# Interface edits in a minibinder against a Rieske domain

The binder covers a surface made mostly of loops on a Rieske domain-containing protein from Pseudomonadota. This surface includes a group of aspartates, a loop presenting histidine and isoleucine, and a stretch bearing lysines and a glutamine.

Target sequence: MAEKIALCEAGAVAPGQMVRFEPAGADPVLLINDAGSFRLIDDDCTHAIASLAEGRLEGHIIFCPLHGGSFDIRTGKAKSLPCKQALGTYPVSVENGIVYLG

The starting design is a helical minibinder of 94 residues that meets the target with its N-terminal loop and first two helices.

Starting sequence: GPDDSMTDAEIIEQLRENFVILQELYEDIASLKAAGAPAAELQELIDAAGRYVRMQHRFVDNMARSMSPEALAEARAILARMDALNARIEALGQ

Predicted structure:
Amino acid sequence: MAEKIALCEAGAVAPGQMVRFEPAGADPVLLINDAGSFRLIDDDCTHAIASLAEGRLEGHIIFCPLHGGSFDIRTGKAKSLPCKQALGTYPVSVENGIVYLG
Amino acid sequence: GPDDSMTDAEIIEQLRENFVILQELYEDIASLKAAGAPAAELQELIDAAGRYVRMQHRFVDNMARSMSPEALAEARAILARMDALNARIEALGQ
């Protein structure tokens, strides 16, 4: 059983919202409430040195705040130039109302 | 995965572009330091640079099985240059 890292209460992130976390010992991640389904992806854009938390979410597509690149939040796949390199995606679970990385 | 569709040439080109991005960040941090920017602000950018370089290492590691030995050697050489540049970036926080 993999160790999990508690991030927040599930109710703290409403549908359509996203919140950046800096888990101890790990690179920053972005938690997204995708219409009731939590997604967890890298917060660092793969094309530019930029935080995706500062970007824009339109449906399942997150746009980097710089240069117009974008990614599918479900798979991490780059969706528009100049981004070609995918984001990391991470397992997320909800237990007893708490959202975990892992 | 989505990275699996990239050719060797595309991977190398992406790494070269990423190296230029890191060079630009080095120059930006150096300029901010010379202008007297707060140490905490510099450190945030320095930390972001380090995460960026680690991301490039993971990218190459993920692609390694599908790359020719020659392309992989070139990718590793670019990563080594990124590591050296990142050491210079870290020194700006000293």
């Amino acid at each position: 059983m993999a160790e999990k890292i508690a991030l927040c209460e599930a109710g703290a992130v409403a549908p359509g919202q996203m919140v950046r976390f800096e888990p101890a010992g790990a690179d920053p991640v972005l938690l997204i409430n995708d219409a009731g389904s939590f997604r967890l992806i890298d917060d660092d854009c793969t094309h530019a040195i930029a935080s995706l938390a500062e970007g824009r979410l339109e449906g399942h597509i997150i746009f980097c705040p710089l240069h117009g690149g974008s990614f599918d939040i479900r798979t991490g796949k780059a969706k528009s130039l100049p981004c070609k390199q995918a984001l990391g995606t991470y397992p997320v679970s909800v237990e007893n109302g708490i959202v975990y990385l892992g | 995965g989505p990275d699996d569709s990239m050719t060797d040439a595309e991977i190398i080109e992406q790494l070269r572009e990423n190296f230029v991005i890191l060079q630009e960040l080095y120059e930006d941090i150096a300029s901010l330091k010379a202008a007297g920017a707060p140490a905490a602000e510099l450190q945030e950018l320095i930390d972001a640079a380090g995460r960026y370089v680690r991301m490039q290492h993971r990218f190459v590691d993920n692609m390694a099985r599908s790359m020719s030995p020659e392309a992989l050697a070139e990718a590793r050489a670019i990563l080594a240059r990124m590591d050296a540049l990142n050491a210079r970036i870290e020194a700006l926080g000293q």

All structures and changes in binding described here come from computation, not measurement. Each design is made from and compared with the parent, the best design up to that point. Edited residues always belong to the binder.

## 1. Histidine in place of Arg51

Arg51, on helix 2, forms a salt bridge with target Asp44 and lies against target Asp27 and Pro28, near the like charge of target Arg20. The edit is classified as affinity-reducing by prediction. The variant cannot be placed reliably on the target, but a shorter, mostly neutral histidine probably fails to sustain the salt bridge.

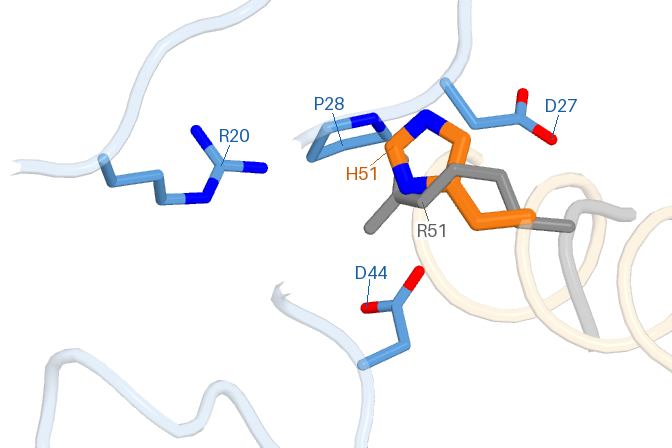
Histidine (orange) in place of Arg51 (gray), with target Arg20, Asp27, Pro28 and Asp44 in blue. Only one of the repeated predictions is pictured each time, with dashes for its possible hydrogen bonds; a bond that most other predictions lack is treated as absent in the text.

## 2. Glutamine in place of Arg16

Arg16, on helix 1, has no persistent contact with the target. Set against the parent, the variant is predicted to be a roughly equivalent binder and is not kept. Glutamine also stays out of contact, which likely explains the tolerance, although binder Asn18 gains a hydrogen bond to target Gln85.

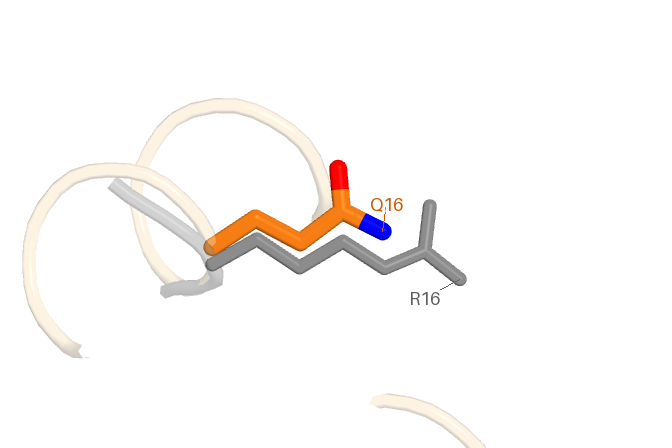
Glutamine in place of Arg16, with no target residue near enough to draw.

## 3. Lysine in place of Tyr52

Tyr52, on helix 2, rests against target His47 and Ile49 and hydrogen-bonds to the His47 backbone. The modelled interface binds far better, and this design becomes the parent.

Lysine keeps the backbone bond and the contact with target Ile49. Elsewhere, binder Glu13 forms a salt bridge with target Lys84, binder Gln14 meets the same lysine, and binder Gln56 hydrogen-bonds to target Gln85. A flexible chain ending in an amine suits backbone carbonyls, and removing the ring may let both helices settle closer.

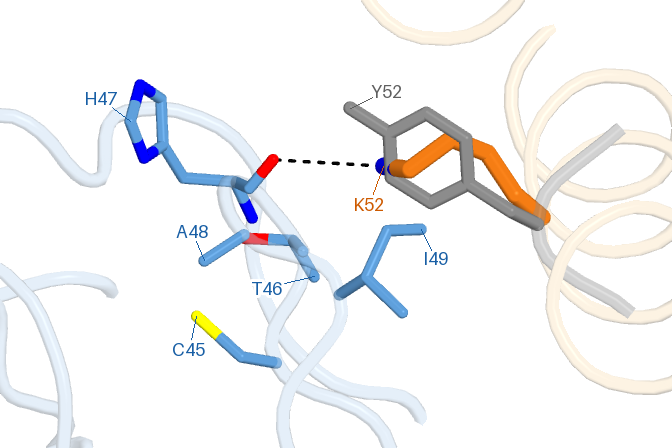
Lysine in place of Tyr52, beside target Cys45 through Ile49.

## 4. Glutamate in place of Asp3 and lysine in place of Leu25

Asp3, in the N-terminal loop, touches target Ala86 and hydrogen-bonds to its backbone, while Leu25 on helix 1 covers target Ile49. This form is predicted to perform far worse than the parent.

Glu3 touches target Gln85 instead and loses the backbone bond. Lys25 still meets target Ile49 but brings a charge to a hydrophobic contact. Either edit could be responsible, and added hydrogen bonds from binder Lys52 to the target backbone do not compensate.

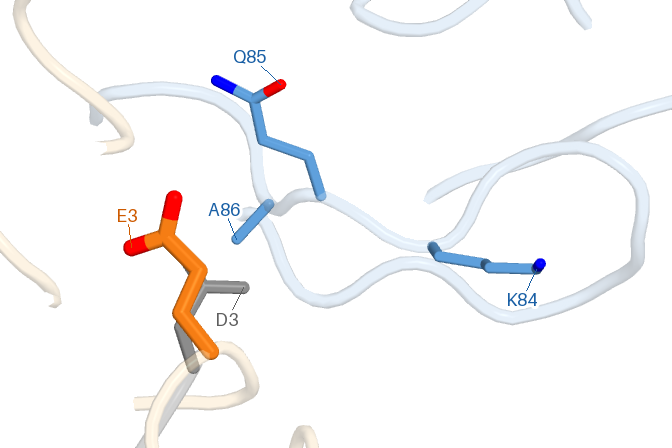
Glutamate in place of Asp3, with target Lys84, Gln85 and Ala86.

## 5. Valine in place of Arg54

Arg54, on helix 2, makes a salt bridge with target Asp27. The edit sharply lowers predicted affinity. Valine has no lasting target contact, and the lost charge pair apparently outweighs new hydrogen bonds from binder Gln14 to target Thr46 and Gln85.

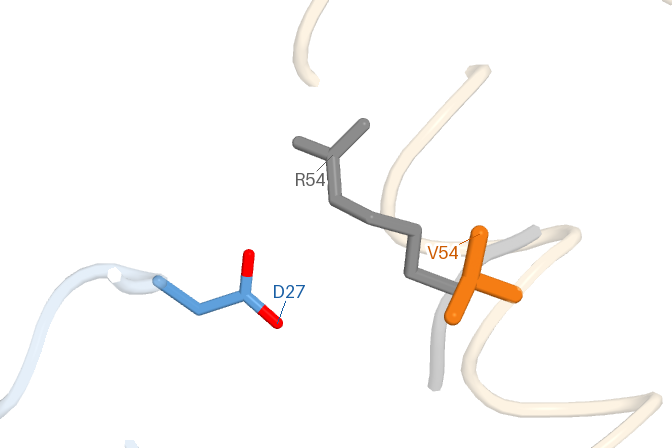
Valine in place of Arg54, with target Asp27.

## 6. Lysine in place of Arg51 and valine in place of Arg54

These arginines pair with target Asp44 and Asp27, respectively. Together the edits are computed to be strongly affinity-reducing, and no dependable bound arrangement emerges. Valine alone already brings a large loss, so the effect of lysine cannot be separated.

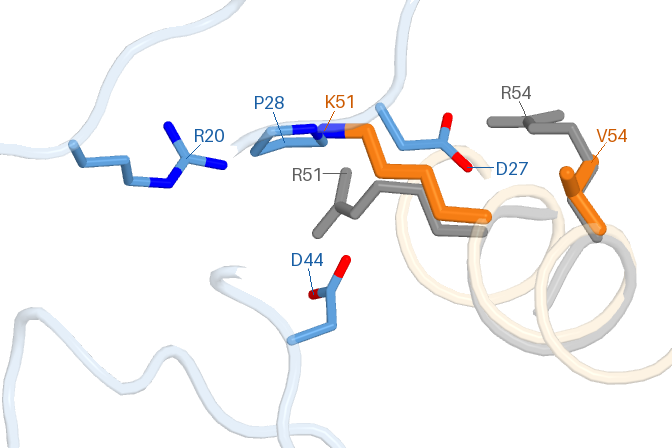
Lysine in place of Arg51 and valine in place of Arg54, overlaid on the parent's pose, with target Arg20, Asp27, Pro28 and Asp44.

## 7. Glutamine in place of Arg54

A neutral, polar side chain replaces the arginine that pairs with target Asp27. Compared with the parent, the variant is expected to be a weaker binder. Glutamine does not engage the target, and binder Arg51 loses some packing against target Asp44. Both replacements at position 54 point to a need for the charge. Valine's larger penalty may reflect its poorer fit in a helix.

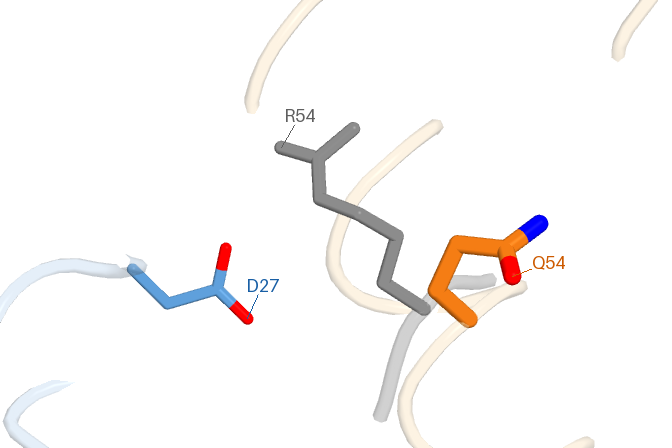
Glutamine in place of Arg54, with target Asp27.

## 8. Leucine in place of Phe59

Phe59, on helix 2, leans on target Gln85. The modelled interface binds about as well as before, and the parent stays. Leucine preserves the contact, suggesting that a sizeable hydrophobic side chain can serve here without an aromatic ring.

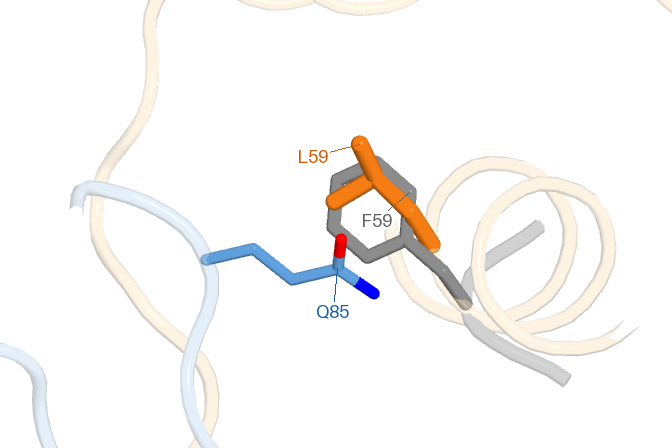
Leucine in place of Phe59, with target Gln85.

## 9. Glutamate in place of Ala48

The binder's Ala48, on helix 2, only grazes target Ile49. The glutamate form performs far worse than the parent in the prediction. It makes fuller contact with that isoleucine, but holding a carboxylate against a hydrophobic group probably costs more in lost hydration than the packing returns.

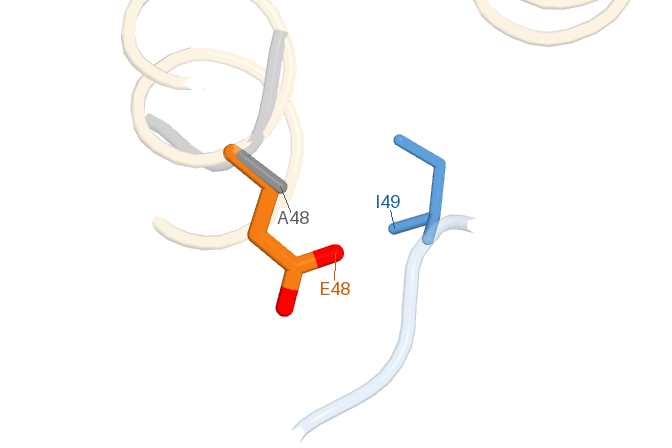
Glutamate in place of binder Ala48, with target Ile49.

## 10. Tyrosine in place of both Asn18 and Arg54

Asn18, on helix 1, lightly brushes target Thr46, His47 and Gln85, while Arg54 pairs with target Asp27. The edits greatly lower computed affinity, and the variant's position on the target is uncertain. Losing the arginine's charge and crowding position 18 are both plausible causes.

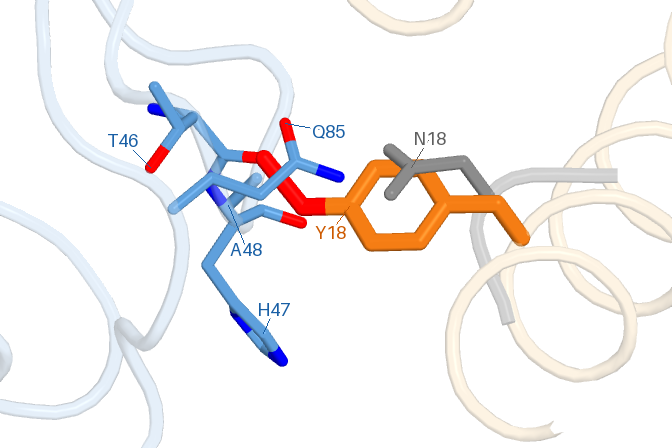
Tyrosine in place of Asn18, with target Thr46, His47, Ala48 and Gln85.

## 11. Phenylalanine in place of Asn18

Here Asn18, with its glancing contacts to target Thr46, His47 and Gln85, changes alone. The predicted effect is strongly affinity-reducing. Phenylalanine finds no stable partner on the target. Binder Glu13 loses target Lys84, binder Ile21 loses target Ile49, and binder Lys52 shifts its backbone bonding from target His47 to target Cys45 and Ala48. The ring seems to disturb how the helices sit.

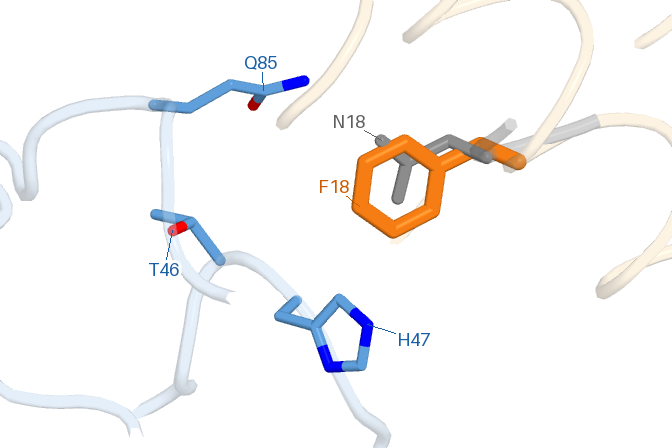
Phenylalanine in place of Asn18, with target Thr46, His47 and Gln85.

## 12. Glutamine in place of Phe59

An amide replaces the ring that lies against target Gln85. Relative to the parent, the variant is predicted to be a much weaker binder. Glutamine still touches target Gln85, but binder Ile21 parts from target Ile49. Since leucine is tolerated, hydrophobic character probably matters at position 59.

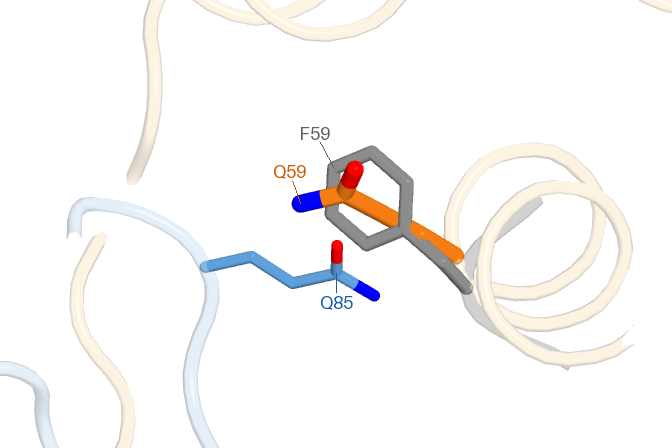
Glutamine in place of Phe59, with target Gln85.

## 13. Aspartate in place of Ser5 and glycine in place of Ala49

Neither Ser5 in the N-terminal loop nor Ala49 on helix 2 contacts the target consistently. The modelled interface binds better, and both edits pass into the new parent.

Asp5 forms a salt bridge with target Lys77, and binder Pro2 gains a backbone hydrogen bond to that lysine. Gly49 remains out of contact. Anchoring of the loop is a plausible explanation, although neither edit is tested alone.

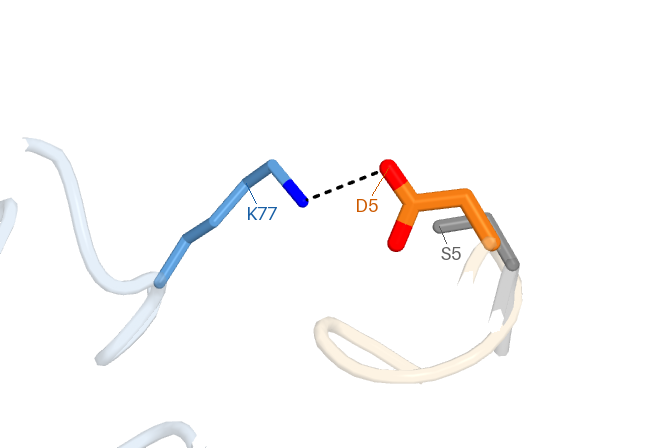
Aspartate in place of Ser5, with target Lys77.

## 14. Aspartate in place of Gln56

Gln56, on helix 2, hydrogen-bonds to target Gln85. The aspartate form is expected to perform far worse than the parent. The shorter side chain scarcely reaches its partner and the bond disappears, likely leaving an unpaired charge at the interface.

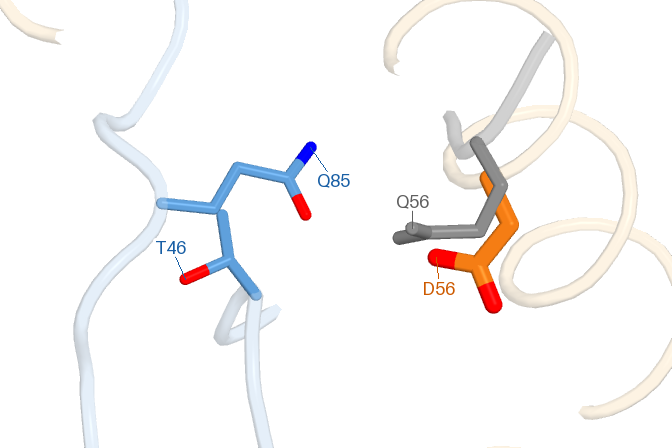
Aspartate in place of Gln56, with target Thr46 and Gln85.

## 15. Aspartate in place of Gln14

Gln14, on helix 1, lies against target Lys84. The edit raises predicted affinity, and this design becomes the parent.

Aspartate keeps that contact and adds a hydrogen bond to target Gln85, and its charge probably suits the neighbouring lysine. Binder Arg58 also leaves target Asp27 for a salt bridge with target Asp42 and a hydrogen bond to target Tyr90, which may contribute.

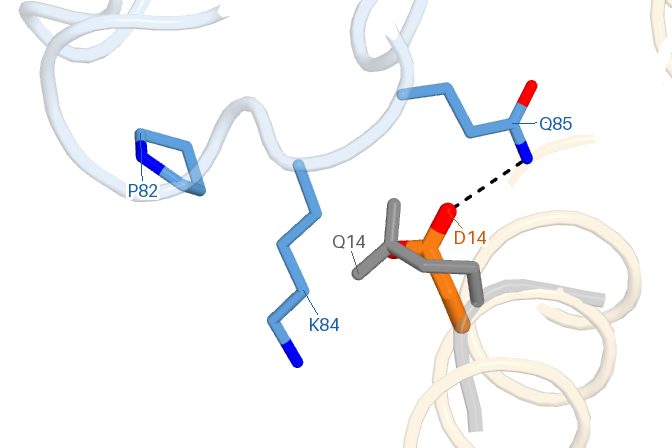
Aspartate in place of Gln14, with target Pro82, Lys84 and Gln85.

## 16. Valine in place of Phe59

Phe59 still rests on target Gln85 in this parent. The prediction classes the edit as strongly affinity-reducing. Valine retains the contact, while binder Pro2 loses its hydrogen bond to target Lys77. These contacts hardly explain so large a drop. Valine may be too small, or less suited to the helix than leucine.

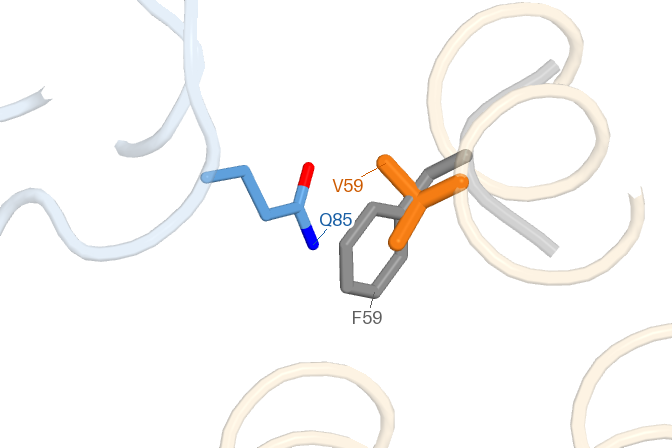
Valine in place of Phe59, with target Gln85.

## 17. Histidine in place of Gln56

An imidazole ring replaces the amide that hydrogen-bonds to target Gln85. Set against the parent, the variant is computed to be a weaker binder. Histidine keeps the bond, but binder Arg58 returns from target Asp42 and Tyr90 to target Asp27. Taken with the aspartate result, this suggests that glutamine's reach and flexibility matter as well as its bond.

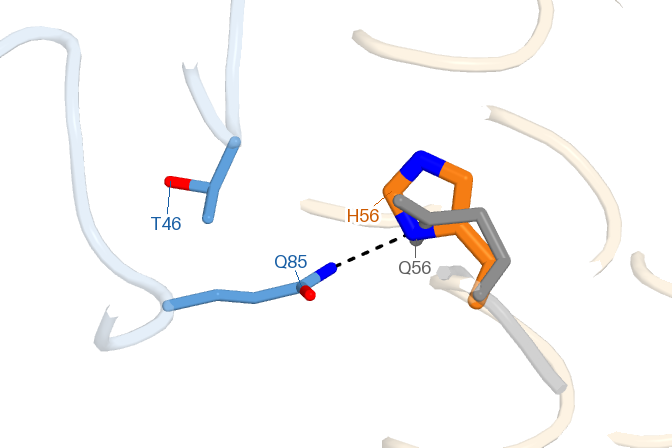
Histidine in place of Gln56, with target Thr46 and Gln85.

## 18. Proline in place of Ala87

Ala87 sits on helix 3 without engaging the target. The modelled interface binds much the same, and the edit is not carried forward. Proline also stays clear of the target. It can disrupt a helix, but any distortion this near the C-terminus apparently spares the binding surface.

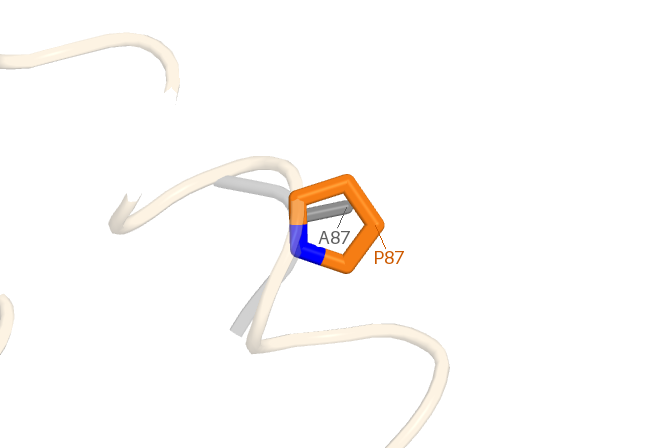
Proline in place of Ala87, with no target residue close enough to show.

## 19. Phenylalanine in place of Arg58

Arg58, on helix 2, pairs with target Asp42 and hydrogen-bonds to target Tyr90. The phenylalanine form is predicted to perform worse than the parent. The ring holds no contact with the target, and binder Met55 loses its packing against target Asp44. An uncharged ring presumably offers little to this acidic patch.

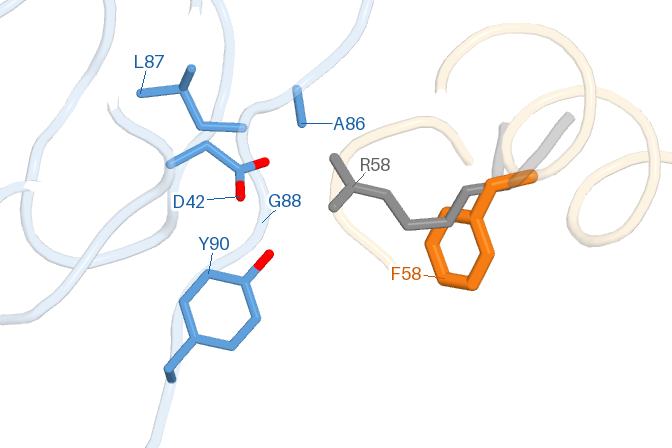
Phenylalanine in place of Arg58, with target Asp42, Ala86, Leu87, Gly88 and Tyr90.

## The best design

Design 15 ranks highest and is predicted to bind far better than the start. It carries aspartate in place of Ser5, aspartate in place of Gln14, glycine in place of Ala49 and lysine in place of Tyr52. Its interface is modelled with confidence.

Final sequence: GPDDDMTDAEIIEDLRENFVILQELYEDIASLKAAGAPAAELQELIDAGGRKVRMQHRFVDNMARSMSPEALAEARAILARMDALNARIEALGQ

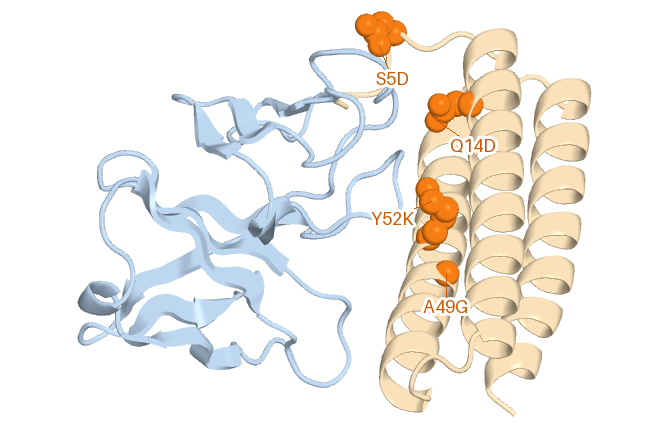
The final complex, with the target in pale blue, the binder in pale orange and side chains that differ from the start as orange spheres.

## What this target wants from a binder

The predictions favor matching charges on both sides of the site. Binder arginines at 51, 54 and 58 pair with target Asp44, Asp27 and Asp42, respectively. Acidic residues face the target's lysines, with binder Asp5 at target Lys77 and binder Asp14 and Glu17 at target Lys84. Binder Asp3 holds the backbone of target Ala86.

At the target's His47 and Ile49 loop, lysine is favored over tyrosine at binder position 52, alongside hydrophobic contacts from binder Ile21 and Leu25. Binder Met55 covers target Asp44 through Thr46. Around target Gln85, the models prefer hydrogen bonds from binder Asp14 and Gln56, with phenylalanine or leucine at 59.

The predictions argue against removing the interface arginines, placing glutamate at binder position 48 or putting an aromatic ring at 18. They also disfavor aspartate or histidine at 56 and glutamine or valine at 59. Several of these replacements still touch the target, so a retained contact is no substitute for suitable size, shape and polarity.